Target, an apricot (Prunus armeniaca) reverse transcriptase zinc-binding domain-containing protein, or possibly one domain of it: MVSAMSLLWFNQNIPRMSFIMWMAIKGKLPTLERIAAYRPLVVTSCPLCHGPPESIDHLFFKCSYSEAIWRQIIRKCRVVGIPHSWHLLIPWASSSWNGKSARSVVKRLCLAASVYFIWKDRNCRIFRNSFCPLL

Starting nanobody, numbered sequentially like the target: EVQLVESGGGLVQAGGSLRLFCAASGFTYSNPNTAWLRQAPGKRREWVALIYFNGNTEYADSVKDRFTISRDNAKNTVSLQMNSLKPEDTAIYFCARLDYYLRPLWGQGTQVTVSS

Here is the predicted structure of the unmutated complex.
């Protein structure tokens, strides 16, 4: 069994990015599908693409918005054979990107950064109206 | 804004106990997920304990049955009771959670030193 902790707590990690990725791996990010379990009137459609319900598997990286970003990153890293679903991606990345080489470290950083900034952008879209100044 | 402050660290002999506290100021959700992490000198940061919004807990194998995470909603604090401390538990201990806007928050950390 391969531990996902190697994707999170390596020497060069950026702790706030690793924390968000850790919550995503645990399935504990408060996505709209999770919120709907206790607030049933919540609209669950993805705030980034406005289509399918927002889940971890959708955000990382099936959402048309997040997939476009992720596709460019994996193309620049010349990654081959990468799984297309979150549940397959995490074990695969844990086993494939666990070395000390600069290439391995950069791939782990790119994954953590992609997860972090997609989550941040998603939050900006949801909470933007809560910060609107008086009009 | 919510701020996190860790406290309760110090020097203790092996086999001893300490209780760490993580205090949040400002507005908080009633049941936020909160984690304790630690980092020893020259080592990577690692998770220690997690308390979920519903009160369920998880622990790293290295601290299971010795450490207990708990929440006091009235004081807006999360604590970590550390028993049977070992020299390998020596580290800076950090608490972390999501704020109201689901952004990561970190404390500054509190030093725990376990002498043999």
């Amino acid at each position: 069994m391969v531990s996902a902790m190697s994707l999170l707590w390596f020497n060069q990690n950026i702790p706030r990015m690793s924390f968000i990725m850790w919550m995503a791996i645990k399935g504990k990010l408060p996505t709209l599908e999770r919120i709907a379990a206790y607030r049933p009137l919540v609209v669950t459609s993805c705030p980034l693409c406005h289509g399918p319900p927002e889940s971890i598997d959708h955000l990382f990286f099936k959402c048309s918005y997040s997939e476009a970003i992720w596709r460019q990153i994996i193309r620049k890293c010349r990654v081959v054979g990468i799984p297309h679903s979150w549940h397959l991606l995490i074990p695969w990345a844990s086993s494939s990107w666990n070395g000390k080489s600069a290439r391995s470290v950069v791939k782990r950083l790119c994954l953590a950064a992609s997860v972090y900034f997609i989550w941040k952008d998603r939050n900006c879209r949801i909470f933007r109206n809560s910060f609107c100044p008086l009009l | 804004e919510v701020q996190l402050v860790e406290s309760g660290g110090g020097l203790v002999q092996a086999g001893g106990s300490l209780r760490l506290f993580c205090a949040a100021s400002g507005f908080t959700y009633s049941n936020p997920n909160t984690a304790w992490l630690r980092q020893a000198p020259g080592k990577r940061r690692e998770w220690v304990a997690l308390i979920y919004f519903n009160g369920n807990t998880e622990y790293a194998d290295s601290v299971k049955d010795r450490f207990t995470i708990s929440r006091d909603n009235a004081k807006n604090t999360v604590s970590l009771q550390m028993n049977s401390l070992k020299p390998e538990d020596t580290a800076i201990y950090f608490c972390a959670r999501l704020d109201y806007y689901l952004r990561p928050l970190w404390g500054q950390g509190t030093q725990v030193t376990v002498s043999s």

The site was mostly helical. The target's Phe19, Ile20, Pro30, Tyr116, Trp119 and Phe127 met the nanobody's CDR3, while the target's Met23, Lys26 and Lys28 faced CDR2. The nanobody's framework also took part, reaching target residues including Trp9, Pro15 and Trp22. All structures and outcomes here came from a prediction model, so real binding may differ.

Each trial mutated the incumbent, meaning the best design so far, and was compared with it.

Trial 1 was Tyr100Glu, and predicted binding improved. At this CDR3 position, both tyrosine and glutamate only grazed the target's Phe127. The mutation replaced an aromatic ring with a negative charge, but the contacts didn't explain the gain. Glu100 was carried forward.

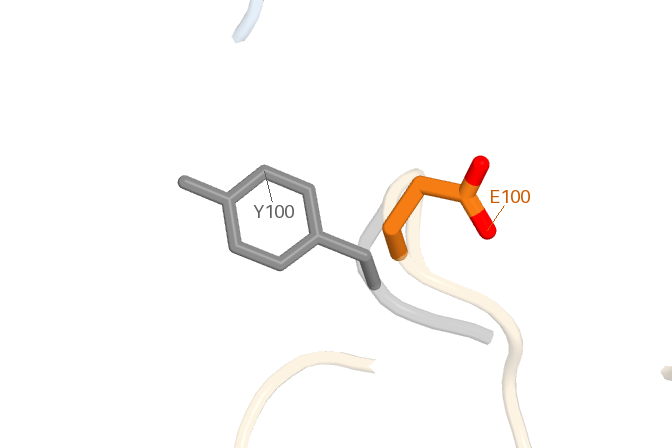
Tyr100Glu, with no target residue near enough to draw; close-ups show the old side chain in gray, the new in orange and target residues in blue. Each close-up shows one of several predicted models, with close polar atoms joined by dashes; the text goes by what most predictions agree on, which may be fewer bonds.

Trial 2, Tyr52Trp with Leu98Phe, was expected to impair binding badly. Tyr52 in CDR2 had rested against target Lys28, and Leu98 in CDR3 against target Phe19 and Pro30. The model couldn't place the mutant reliably. Either larger ring might have crowded the interface, and both mutations were dropped.

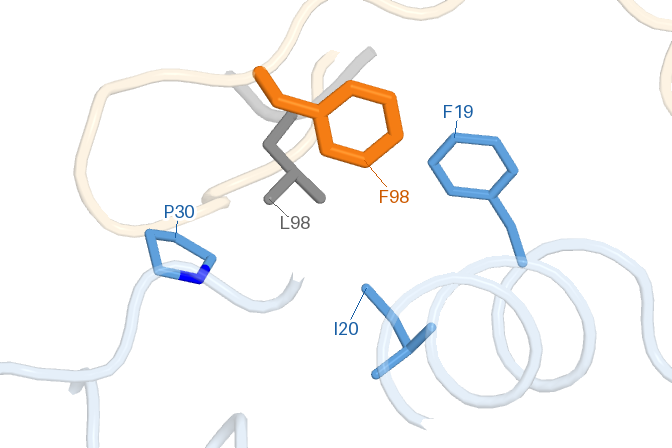
Leu98Phe with target Phe19, Ile20 and Pro30.

Trial 3, Pro104Glu, was classed as strongly affinity-reducing in the prediction. This CDR3 proline had nestled among the target's Arg16, Phe19, Ile20 and Tyr116, and the mutant had no dependable pose. Proline restrains the backbone and offers a compact nonpolar surface. Glutamate does neither, and probably suited these largely hydrophobic neighbors poorly despite the nearby arginine. The incumbent stayed.

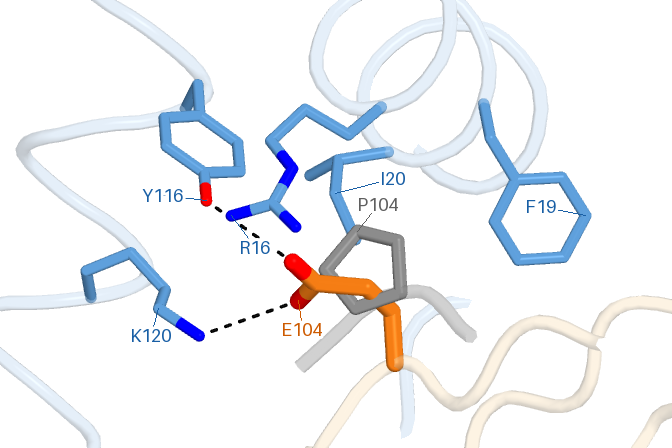
Pro104Glu with target Arg16, Phe19, Ile20, Tyr116 and Lys120.

Trial 4 combined Tyr52Trp and Pro104Glu, and the computed call was much weaker binding. Trp52 reached target Met23 and Lys26 as well as Lys28, but Glu104 kept only target Arg16 and Phe19, losing Ile20 and Tyr116. Elsewhere, the binder's Leu37 and Leu50 lost contacts while its Asn33 and Arg44 gained some. Glu104 was the likelier cause, having already done damage alone. Neither mutation was kept.

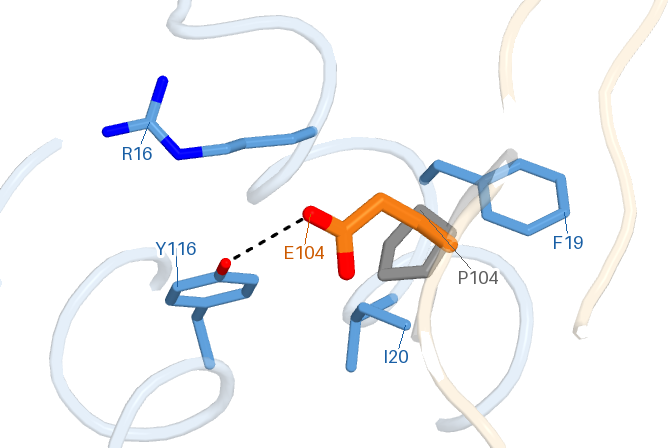
Pro104Glu with target Arg16, Phe19, Ile20 and Tyr116.

Trial 5, Ala96Arg with Leu102Trp, sharply impaired modelled binding. In CDR3, Ala96 had touched target Phe19. Leu102 had sat among target Pro30, Trp119, Asn123 and Phe127, with its backbone hydrogen-bonded to Trp119 and Asn123. No trustworthy pose emerged. A long charged side chain at 96 or a bulky ring at 102 could each have disrupted the fit, and the pair was discarded.

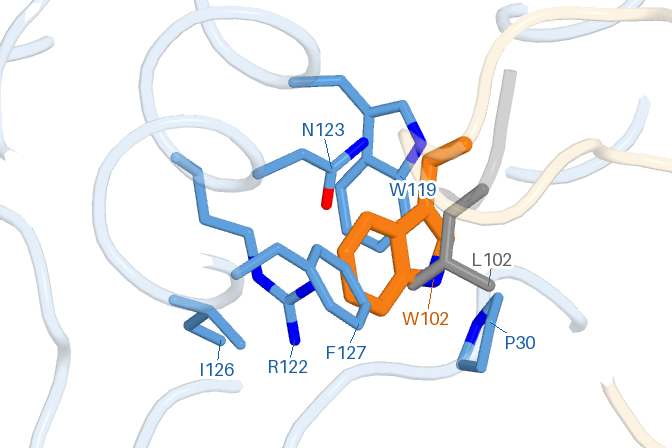
Leu102Trp, laid onto the earlier design's pose, with target Pro30, Trp119, Arg122, Asn123, Ile126 and Phe127.

Trial 6, Arg97Lys with Leu102Met, came out as a large loss of predicted affinity. CDR3 position 97 just brushed target Phe19 before and after. Met102 retained leucine's neighbors but lost the backbone hydrogen bond to target Asn123. The binder's Leu37, Leu50 and Pro104 also lost touch with target Trp22, Met23 and Tyr116, respectively. Even these conservative swaps seemed to unsettle the wider interface, so the incumbent stood.

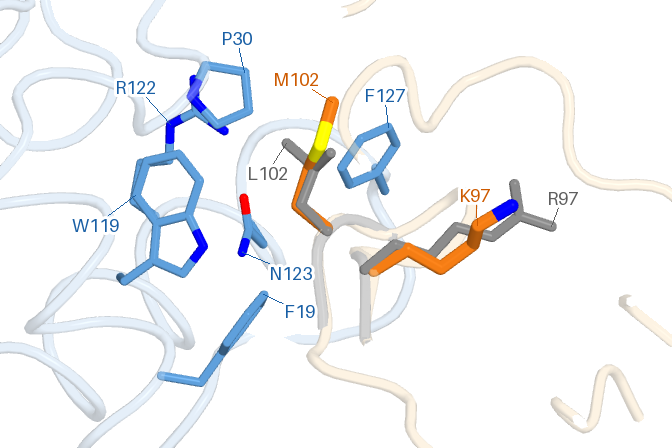
Leu102Met and Arg97Lys with target Phe19, Pro30, Trp119, Arg122, Asn123 and Phe127.

Trial 7 paired Leu98Ser with Glu100Pro, and predicted binding weakened greatly. The mutant's placement was too uncertain to read. Serine would remove most of the nonpolar surface that Leu98 had offered target Phe19 and Pro30. Proline might have distorted the loop, even though Glu100 had hardly met the target. Both were dropped.

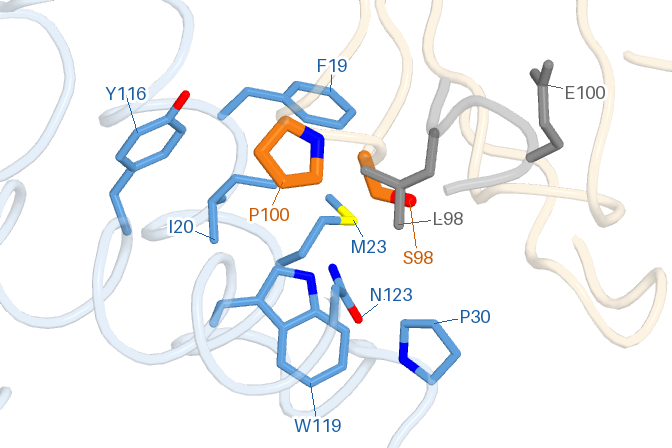
Leu98Ser and Glu100Pro with target Phe19, Ile20, Met23, Pro30, Tyr116, Trp119 and Asn123.

Trial 8, Asn56Asp with Leu98Tyr, was expected to hurt binding severely. Again the model found no convincing pose. Asn56 in CDR2 had made no consistent target contact, so suspicion fell on replacing Leu98 beside target Phe19 and Pro30, though the pairing left that unproven. The incumbent was unchanged.

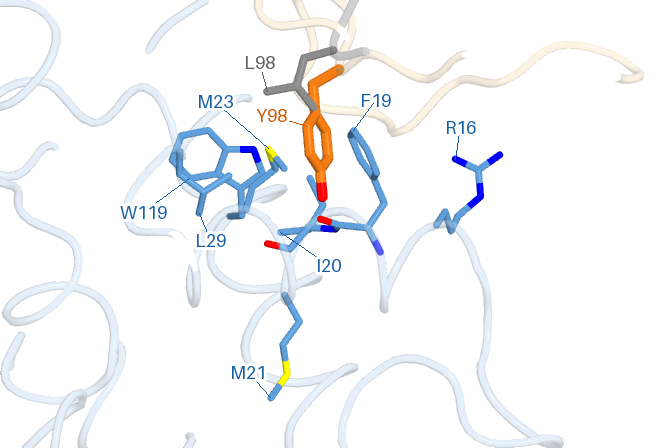
Leu98Tyr, laid onto the earlier design's pose, with target Arg16, Phe19, Ile20, Met21, Met23, Leu29 and Trp119.

Trial 9, Tyr52Thr with Arg97Leu, was classed as roughly affinity-neutral by the model. Thr52 still met target Lys28, and Leu97 skimmed target Phe19 as arginine had. The binder's Asn54 gained a hydrogen bond to target Tyr38 and its Ala35 reached target Phe19, while its Leu37 lost target Trp22. Neither Tyr52's ring nor Arg97's charge looked essential, although opposing effects could have cancelled. The pair wasn't adopted.

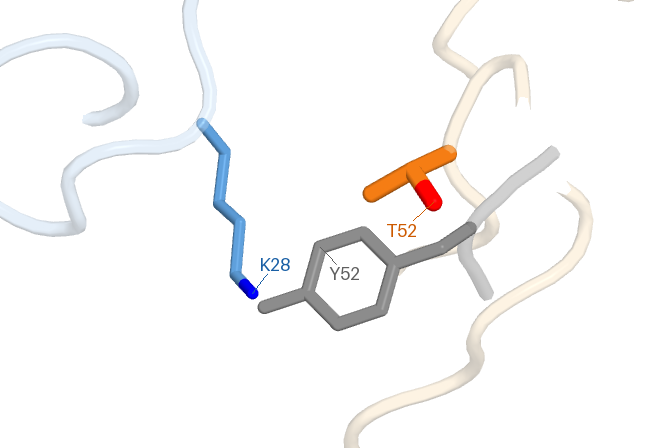
Tyr52Thr with target Lys28.

Trial 10 made Leu50Ile and Phe53Tyr in CDR2, and the computed call was improved binding. Leu50 had contacted target Met23, whereas Ile50 met both Met23 and Trp22. Tyr53, like phenylalanine, made only glancing contact with target Arg34. Isoleucine's branching may have fitted the hydrophobic surface better, but neither mutation was tested alone. Both joined the incumbent.

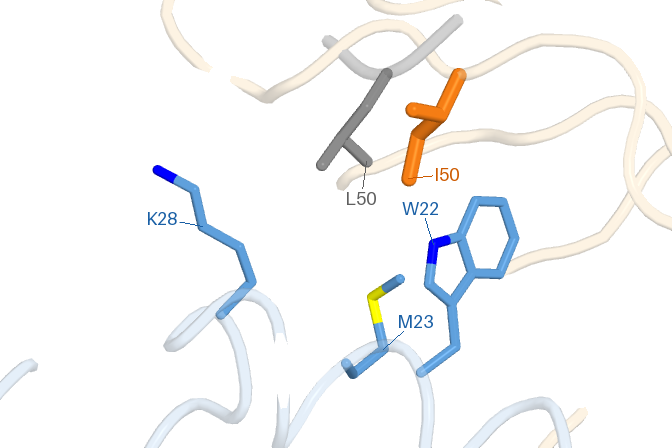
Leu50Ile with target Trp22, Met23 and Lys28.

Trial 11, Arg97Thr with Leu102Gly, impaired predicted binding. Position 97 stayed marginal. Gly102 kept the backbone hydrogen bond to target Trp119, but lost the one to Asn123 and all of leucine's packing. The binder's Leu98 traded target Pro30 for Met23, and its Pro104 lost target Arg16 and Phe19. New polar contacts, from binder Glu100 to target Arg39 and binder Tyr101 to target Arg122, apparently didn't compensate. Neither mutation survived.

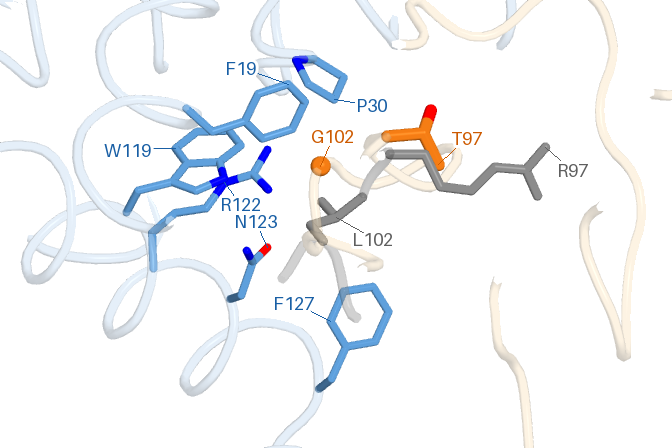
Leu102Gly and Arg97Thr with target Phe19, Pro30, Trp119, Arg122, Asn123 and Phe127.

Trial 12, Leu98Ile, was predicted to be strongly affinity-reducing. Leucine had lain against target Phe19 and Pro30, while the isoleucine mutant couldn't be positioned with confidence. These residues match in size and are both hydrophobic, but isoleucine branches closer to the backbone. That suggested a need for leucine's particular shape, consistent with the earlier variants carrying phenylalanine, serine or tyrosine here. Leu98 stayed.

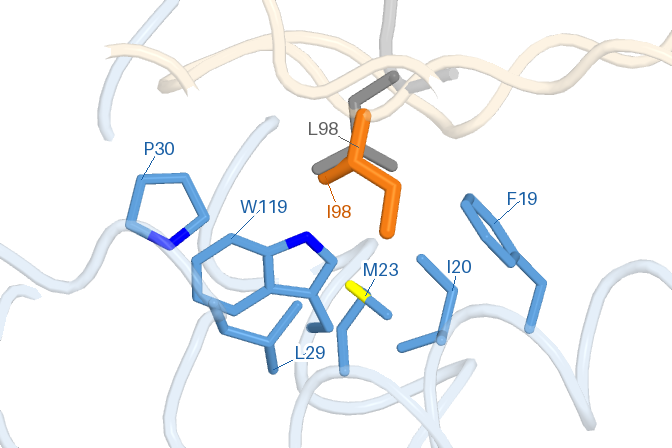
Leu98Ile with target Phe19, Ile20, Met23, Leu29, Pro30 and Trp119.

Trial 13 repeated Pro104Glu on the updated incumbent, and modelled binding was far weaker. Glutamate still touched target Arg16 and Phe19, but lost Ile20, Tyr116 and the backbone hydrogen bond that proline had been making to Arg16. This reinforced the inference that a compact, rigid residue suited the spot. Pro104 was retained.

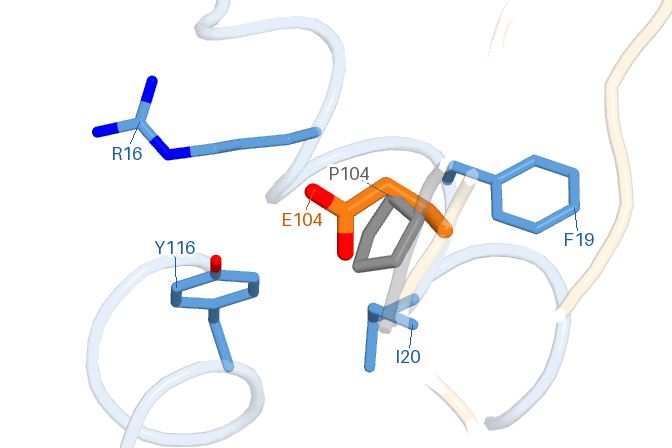
Pro104Glu with target Arg16, Phe19, Ile20 and Tyr116.

Trial 14, Arg97Trp with Glu100Trp, was expected to damage binding heavily. The original residues had only brushed target Phe19 and Phe127, respectively, and the mutant gave no reliable pose, so contacts offered little explanation. Two large rings may have altered the conformation of CDR3. Both were dropped.

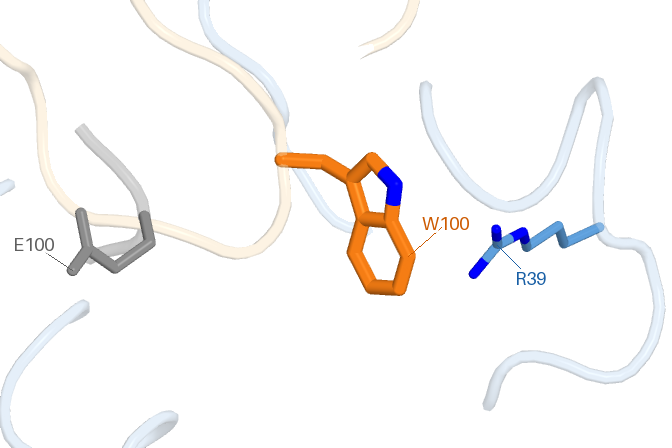
Glu100Trp, laid onto the earlier design's pose, with target Arg39.

Trial 15, Tyr52Trp with Asn54Asp, was classed as affinity-enhancing in the prediction. Where Tyr52 had met only target Lys28, Trp52 spread across target Trp22, Met23, Lys26 and Lys28. Position 54, previously without a lasting contact, formed a salt bridge to that same Lys28. The binder's Tyr53 settled against target Lys28 and Arg34 and hydrogen-bonded to the latter, while its Ile50 lost target Met23.

Lysine has a nonpolar stem and a positive tip, so a broad ring beside a carboxylate plausibly served both parts. The credit belonged to the pair, and both were carried forward. The result also suggested that Trp52's earlier partners had caused the losses in trials 2 and 4.

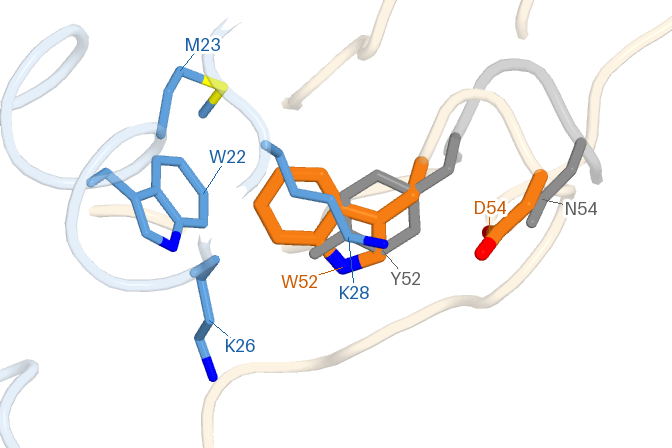
Tyr52Trp and Asn54Asp with target Trp22, Met23, Lys26 and Lys28.

Trial 16 combined Tyr101Trp and Leu102Thr in CDR3, and the computed call was much weaker binding. Position 101 shifted from target Phe127 to Phe131. Thr102 only skimmed target Asn123 and Phe131, losing leucine's packing and both backbone hydrogen bonds. The binder's Pro104 lost target Tyr116, though its Ile50 and Leu98 gained contacts. This end of the loop appeared to have slipped from its seat, and the incumbent remained.

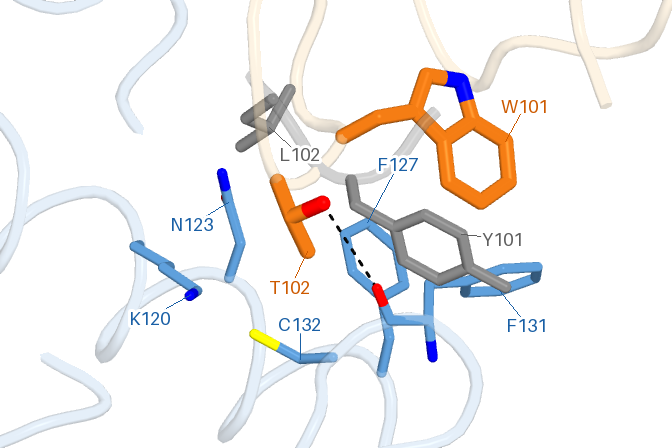
Leu102Thr and Tyr101Trp, with the old binder laid onto the new pose, near target Lys120, Asn123, Phe127, Phe131 and Cys132.

The best design overall came from trial 15 and carried Leu50Ile, Tyr52Trp, Phe53Tyr, Asn54Asp and Tyr100Glu. It was predicted to bind far better than the start, with a confidently modelled interface.

Final nanobody: EVQLVESGGGLVQAGGSLRLFCAASGFTYSNPNTAWLRQAPGKRREWVAIIWYDGNTEYADSVKDRFTISRDNAKNTVSLQMNSLKPEDTAIYFCARLDEYLRPLWGQGTQVTVSS

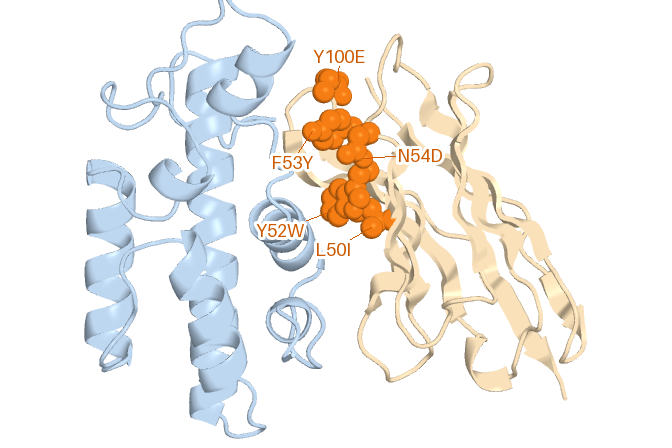
The final complex, with the target in pale blue, the binder in pale orange and side chains that differ from the start as orange spheres.

For this target, the predictions favored preserving a closely fitted hydrophobic CDR3: Leu98 against target Phe19 and Pro30, Pro104 against target Arg16, Phe19, Ile20 and Tyr116, and Leu102 against target Pro30, Trp119 and Phe127, with its two backbone hydrogen bonds intact. Glutamate was preferred to tyrosine at binder position 100, for unclear reasons. The framework's Leu37, Arg44, Trp47 and Trp106 supplied further contacts but were never varied.

In CDR2, the predictions favored hydrophobic Ile50 by target Trp22, aromatic Trp52 and Tyr53 around target Lys28, and acidic Asp54 pairing with that lysine, alongside the original salt bridge from binder Glu58 to target Lys26. They argued against glutamate at 104 and against even a conservative change at 98. Every variant that replaced Leu102 also fared worse, although each carried a second mutation.